Interviewer: The target is chorismate mutase from the Terrabacteria group, possibly just one domain of it: METVKAFRGATTVDANTREAILAATRELLTEMIARNKIDPRRVISVFFTATPDLNAAFPAEAARQLGYNDWALLDSVEMAVPGSLPRCIRVLIHAYHGGPGQEVQHVYLREAKTLRPDRVAARD

The starting minibinder is: PTEEEKAEALELFESRMTVILPNIADLLRRRANGESMNSPEEDAIILEELIRLARRARADYEEAQQ

Computed backbone of the complex, before any changes:
């Protein structure tokens, strides 16, 4: 039976500009879809957060630019926790699962690779 | 690299191309039909980016085979 899965992703943006924000978000979305074999027609919702230093564009526009015009999208600001990774975009996708045996792969790009949950061998 | 790692790299390459190529095709179709929601300049930037992502996907695949 097909079930709903959640997919997390994050990346960073080189500068607070519309083009940089949208390009980083397009790259992240493309990789999340590819690594998880997400069927865009079976996406339920996509949530975007951006750290407060990124305010030149709505990251969700990147999804529309890629042609995902039927997705339910929400943009939000990330809490400004001191010491946290700056210029960071996070994405949360809910979608029906492609099939049994396919594990969820959370995607961390650019400087957001420091956010990966486990940097130790799989036995841990 | 192990044979399993090589097979995983091939699968990832194929998955990336199954996302990138349709997006290129759909972008070009929308422009040709006057259906794009983006400016011509934005579509040009996105097209170049998708081509760059495809080239990077191939390069990553080739590196993983070494």
């Amino acid at each position: 039976m097909e079930t709903v899965k959640a997919f997390r992703g994050a990346t960073t943006v080189d500068a607070n500009t519309r083009e940089a924000i949208l390009a980083a978000t397009r790259e992240l979305l493309t990789e999340m879809i590819a690594r998880n074999k997400i069927d865009p027609r079976r996406v339920i919702s996509v949530f975007f957060t951006a750290t407060p230093d990124l305010n030149a564009a709505f990251p969700a526009e990147a999804a529309r630019q890629l042609g995902y015009n039927d997705w339910a999208l929400l943009d939000s600001v990330e809490m400004a926790v001191p010491g946290s990774l700056p210029r960071c975009i996070r994405v949360l996708i809910h979608a029906y699962h492609g099939g049994p045996g396919q594990e969820v792969q959370h995607v961390y790009l650019r400087e957001a690779k420091t956010l990966r949950p486990d940097r130790v061998a799989a036995r841990d | 690299p192990t044979e399993e790692e090589k097979a995983e790299a091939l699968e990832l390459f194929e998955s990336r191309m199954t996302v990138i190529l349709p997006n290129i095709a759909d972008l070009l179709r929308r422009r040709a039909n006057g259906e794009s929601m983006n400016s011509p300049e934005e579509d040009a930037i996105i097209l170049e980016e998708l081509i760059r992502l495809a080239r990077r996907a191939r390069a990553d695949y080739e590196e993983a085979q070494q």

Designer: Every structure and binding change here is a computed prediction, not an experimental observation.

Interviewer: Which direction does predicted affinity move with E42→A + E49→F?

Designer: Sharply downward. On the binder's second helix, E42 forms a salt bridge with target R18, and E49 with target R26. Neither replacement can pair with arginine, which may explain the loss, but the variant has no reliable pose to inspect.

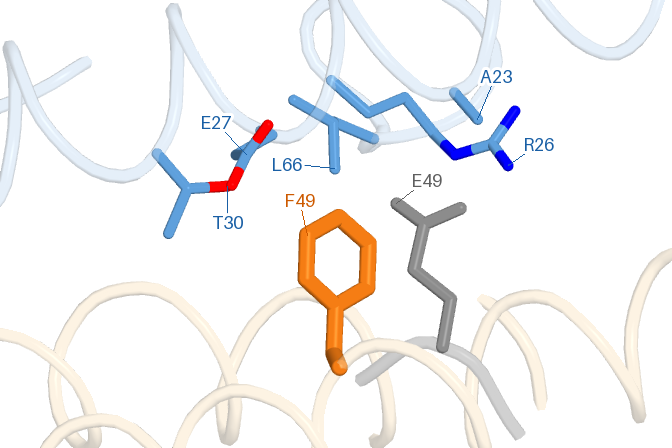
E49→F near target A23, R26 and E27, with the old side chain gray, the new one orange and target residues blue. Dashes in these pictures mark polar contacts in a single prediction; a bond that most other predictions lack is treated as absent in the text.

Interviewer: Up, down, or flat: modelled binding after N23→F + I46→Y?

Designer: Far down. On the first helix, binder 23 trades its hydrogen bond to target Y68 for packing against R26, Q65 and L66. Binder 46 gains hydrogen bonds to target R18 and Q65 but leaves R26. The whole binder shifts, suggesting that the two rings don't fit the original arrangement.

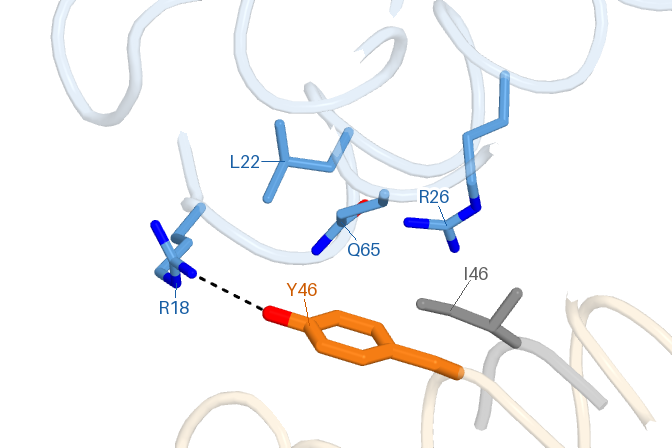
I46→Y beside target R18, R26 and Q65.

Interviewer: Should P22→S + R30→M be considered a gain-of-binding variant?

Designer: Yes, it is predicted to gain binding and becomes the incumbent, the best design so far. Binder R30 only grazes the target, whereas M30 rests against G67, and binder N23 now reaches target L66. Position 22 makes no lasting contact either way, though removing proline may steady the first helix. Either replacement could be responsible.

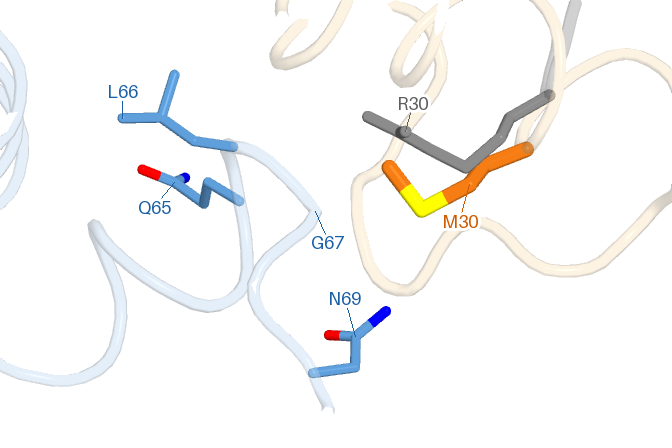
R30→M beside target Q65, L66 and G67.

Interviewer: What happens to predicted binding when the binder carries E11→F + N38→A?

Designer: It deteriorates. Binder E11 forms a salt bridge with target K37, which phenylalanine hardly reaches. In the binder's loop, alanine loses N38's packing against target Q65. A new hydrogen bond from binder E42 to that glutamine apparently doesn't compensate.

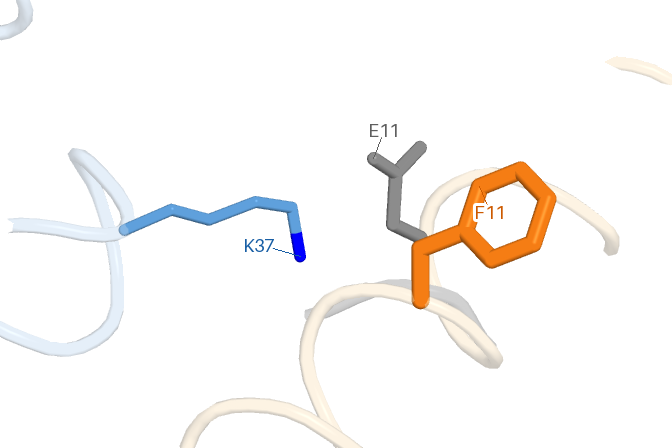
E11→F beside target K37.

Interviewer: Does S15→G + M37→L improve binding?

Designer: No, predicted binding is worse. Binder S15 nestles against target A34 and hydrogen-bonds to its backbone. Glycine gives up that hold and may also loosen the helix. In the binder's loop, L37 merely brushes target N69, where methionine had no stable contact.

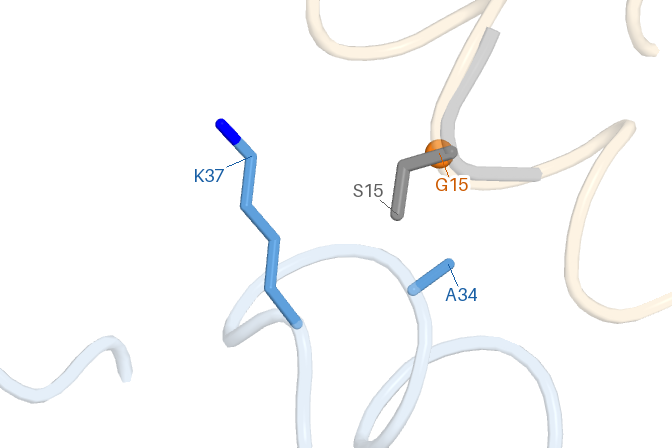
S15→G beside target A34 and K37.

Interviewer: Which way does computed affinity move with R16→Q + E49→K?

Designer: Steeply downward, with no dependable pose. Binder R16 pairs with target E31, and binder E49 with target R26. The variant removes the charge at one and reverses it at the other, so I can't apportion the loss.

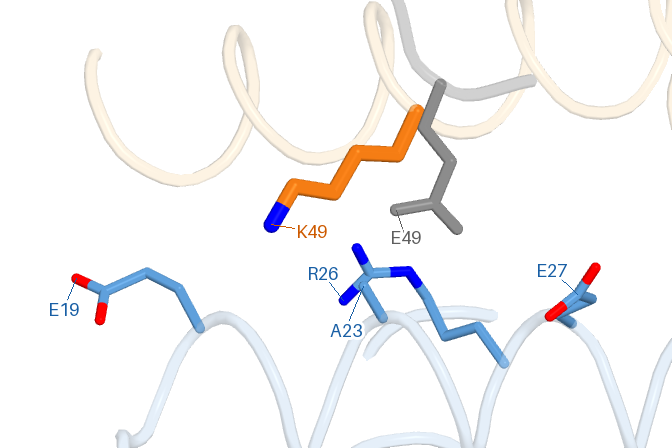
E49→K near target E19, A23 and R26.

Interviewer: Up, down, or flat after E11→W + R16→V?

Designer: Far down, in the prediction. Binder W11 still lies against target K37, and V16 against target A34, but the salt bridges to K37 and E31 vanish. Binder V19 also slips off target T30. Hydrophobic contact seems a poor substitute for charge pairing here.

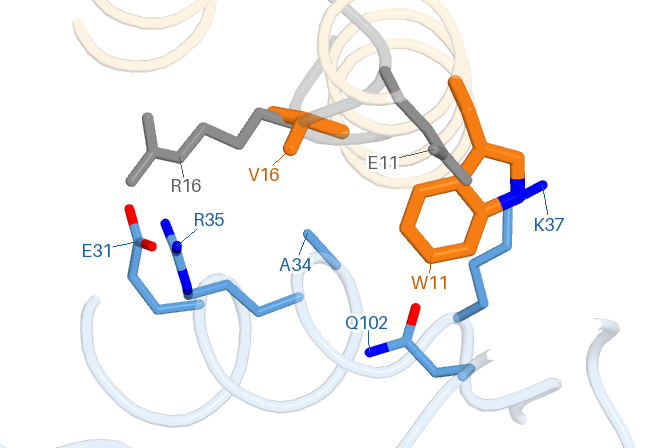
E11→W + R16→V near target E31, A34 and K37.

Interviewer: Is D26→N + E49→R a gain-of-binding variant?

Designer: Yes, it shows a predicted gain and is the new incumbent. Binder D26 hardly reaches target L66, but N26 hydrogen-bonds to that residue's backbone and sits against G67. An amide can donate a hydrogen bond where a carboxylate cannot. Binder R49 switches its salt bridge to target E19, despite the like charge of target R26 nearby. Binder N23, I45 and L53 also gain contacts with target T30, E19 and E27, respectively, so the credit is hard to assign.

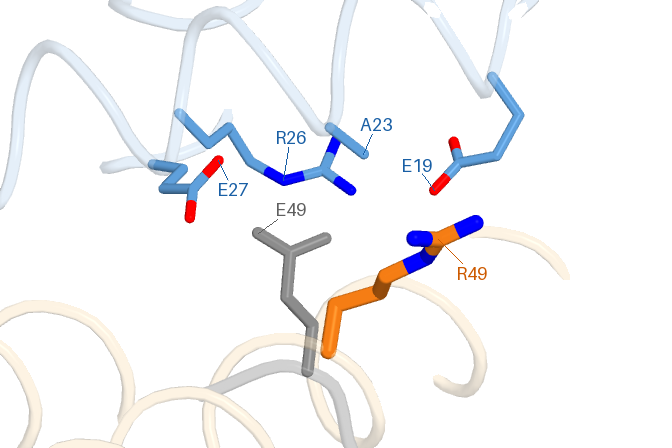
E49→R near target E19, A23 and R26.

Interviewer: What happens when the binder carries R16→Y + E42→R?

Designer: Predicted binding deteriorates badly, and no trustworthy pose emerges. Tyrosine cannot replace binder R16's salt bridge to target E31, while R42 puts a positive charge where glutamate paired with target R18. Both plausibly hurt.

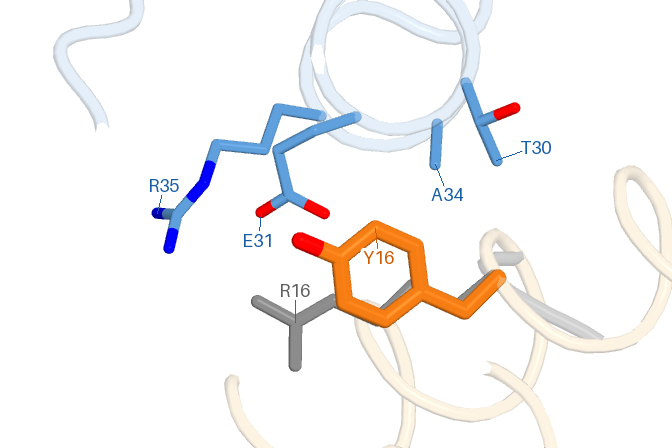
R16→Y near target E31, A34 and R35, with the variant laid onto the earlier design's pose.

Interviewer: Does E11→G + R16→K improve binding?

Designer: No, it is predicted to make binding worse. Binder K16 keeps arginine's contacts, including the bridge to target E31, and binder E11 had only a faint touch on target K37 to lose. Farther away, binder R56 loses its bridge to target E27. The local contacts explain little, though glycine may destabilize the helix.

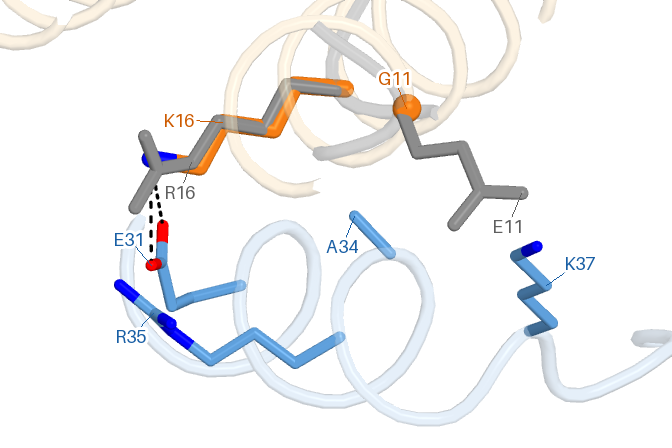
E11→G + R16→K near target E31, A34 and K37.

Interviewer: Where does modelled affinity go with R16→Q + I46→H?

Designer: Far downward, without a credible pose. Glutamine again removes the charge facing target E31, and histidine puts a polar ring where binder I46 fits against target R26 and Q65. Their separate effects are unknown.

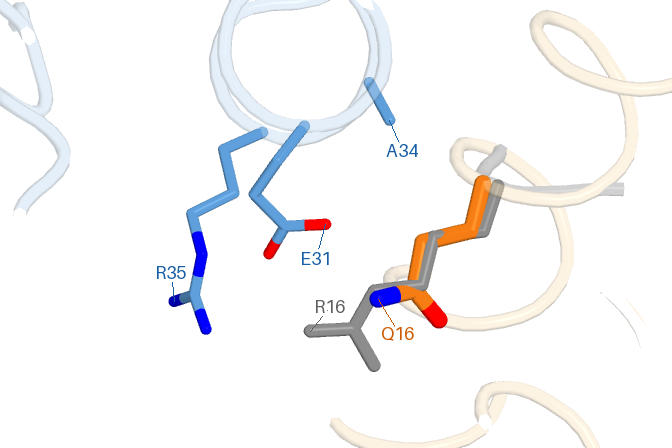
R16→Q near target E31, A34 and R35, with the variant laid onto the earlier design's pose.

Interviewer: Up, down, or flat: predicted binding after N23→L + I45→K?

Designer: Down by a wide margin. Binder L23 touches target T30, L66 and Y68, but cannot make asparagine's hydrogen bonds to the threonine and tyrosine hydroxyls. Binder K45 loses most of isoleucine's packing on target E19 and forms no salt bridge. As with phenylalanine, I suspect position 23 misses its polar group.

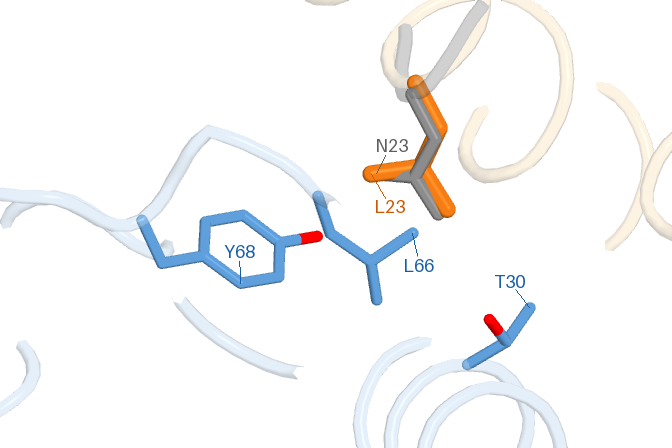
N23→L among target T30, L66 and Y68.

Interviewer: Should N23→Q + R49→D count as a gain-of-binding variant?

Designer: Yes, it gains predicted binding and takes over as incumbent. The longer Q23 retains the hydrogen bonds to target T30 and Y68. Binder D49 bridges to target R26 again, now with E19 as the like-charged neighbor. Binder I20 and L50 settle against target T30 and L66, respectively, so a closer overall fit may contribute. Position 49 evidently can pair in either direction.

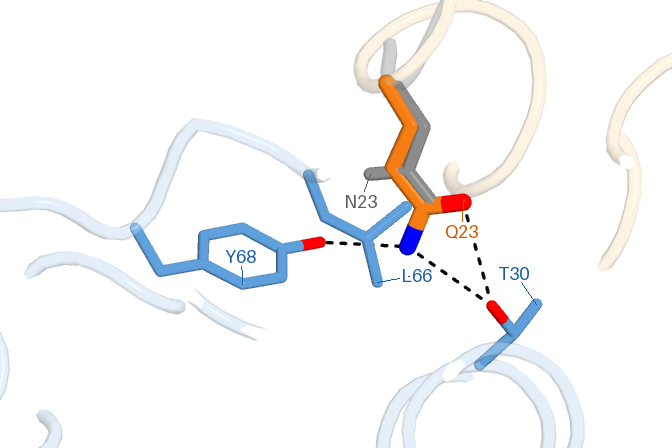
N23→Q among target T30, L66 and Y68.

Interviewer: What happens to binding with S15→Y + D49→L?

Designer: It is expected to deteriorate greatly. Binder Y15 leans on target K37 and gives up serine's hydrogen bond to the A34 backbone, while L49 loses the bridge to target R26. Binder V19 and I20 both leave target T30, perhaps displaced by the bulky tyrosine.

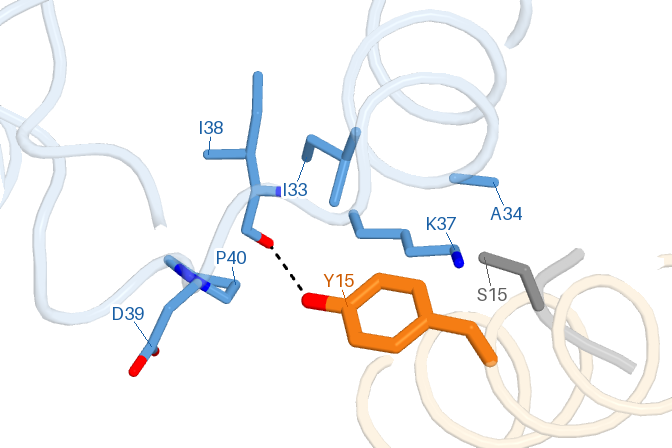
S15→Y near target I33, A34 and K37.

Interviewer: Does R16→K + D49→T improve binding?

Designer: No, computed binding is worse. Lysine again preserves the bridge to target E31, while binder T49 offers target R26 a hydrogen bond in place of a salt bridge. That may be the cost, but both lysine variants lose ground, so I can't assume it equals arginine.

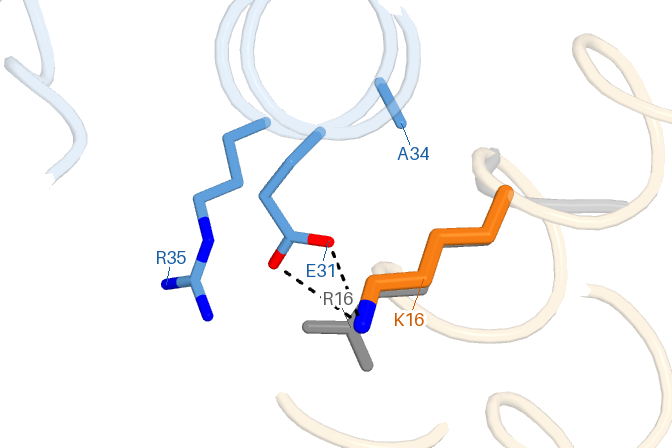
R16→K near target E31, A34 and R35.

Interviewer: Which direction does predicted affinity take with L12→R + E42→N?

Designer: Downward. Binder R12 gains a bridge to target E31, but replaces leucine's packing on target R35 with a like charge. Binder N42 loses the bridge to target R18, and binder E11 and S15 lose packing too. The new charge pair seems not to cover these losses.

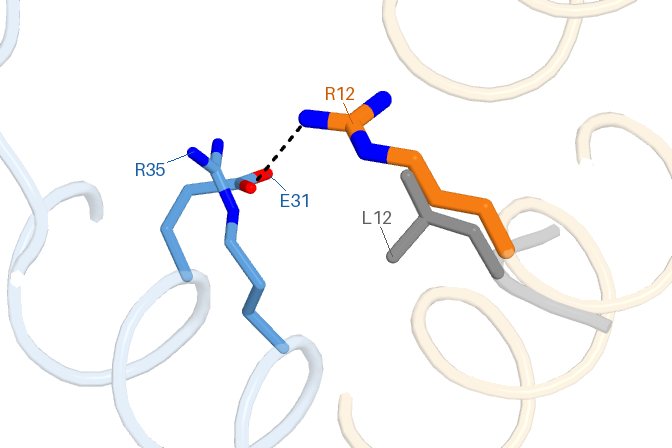
L12→R beside target E31 and R35.

Interviewer: Up, down, or flat after V19→Q + N26→R?

Designer: Far down, as modelled. Binder V19 sits against target T30, I33 and A34. Glutamine leaves T30 and hydrogen-bonds to Y68. Binder R26 also bonds to target Y68 and to the backbone of L66 and G67. Yet binder E11, S15 and I20 lose packing, so the longer side chains may unseat the first helix.

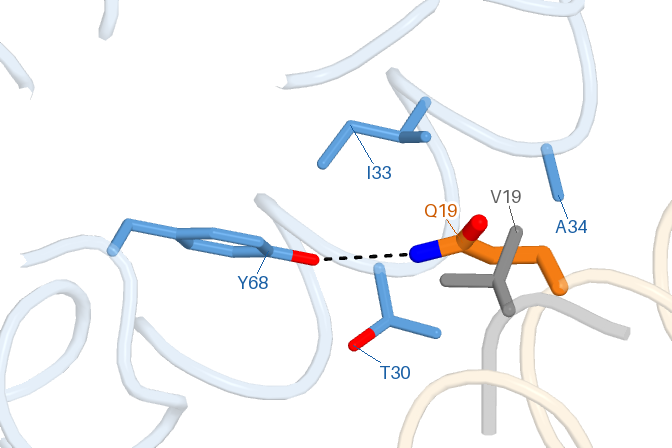
V19→Q near target T30, I33, A34 and Y68.

Interviewer: Is V19→T + N33→R a gain-of-binding variant?

Designer: No, predicted binding is about neutral, so the incumbent stays. Binder T19, shaped much like valine, keeps target T30 and I33 but loses A34. Binder 33 has no persistent target contact before or after.

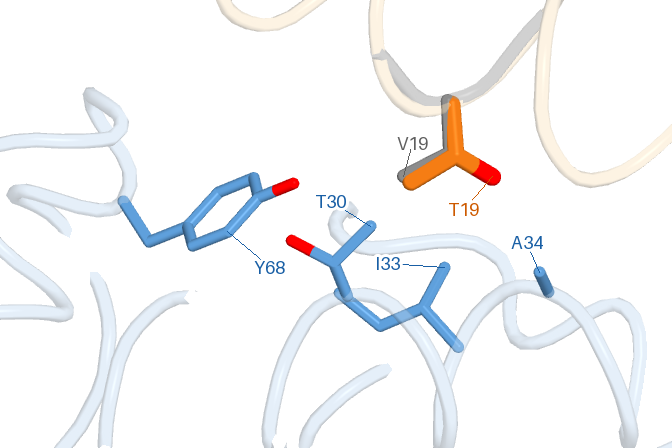
V19→T near target T30, I33 and A34.

Interviewer: Which design comes out best?

Designer: The one carrying P22→S + N23→Q + D26→N + R30→M + E49→D. It is predicted to bind far better than the start, with a confidently modelled interface: PTEEEKAEALELFESRMTVILSQIANLLRMRANGESMNSPEEDAIILEDLIRLARRARADYEEAQQ

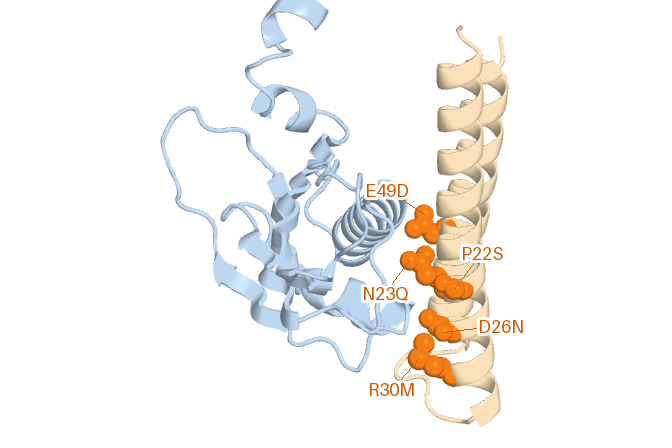
The final complex, with the target pale blue, the binder pale orange and side chains that differ from the start as orange spheres.

Interviewer: What does this target want from a binder?

Designer: Replacements came in pairs, so individual preferences are inferences. On the first helix, the predictions favor a small hydrogen-bonding serine at 15 against target A34, a compact branched residue at 19 against T30 and I33, and an amide at 23 for T30 and Y68. Binder N26 and M30 suit the target's L66–G67 stretch.

They also favor matched charges: binder E11 with target K37, R16 with E31, E42 with R18, and R56 with E27. Binder 49 does best as aspartate facing target R26, though arginine facing E19 also appears in an improved design. Aliphatic side chains at binder 12, 20, 45, 46, 50 and 53 supply the surrounding packing.

The predictions argue against removing the charge at binder 16, 42 or 49, putting glycine in the first helix, placing bulky rings at 15, 23 or 46, and gaining hydrogen bonds at the expense of that helix's packing.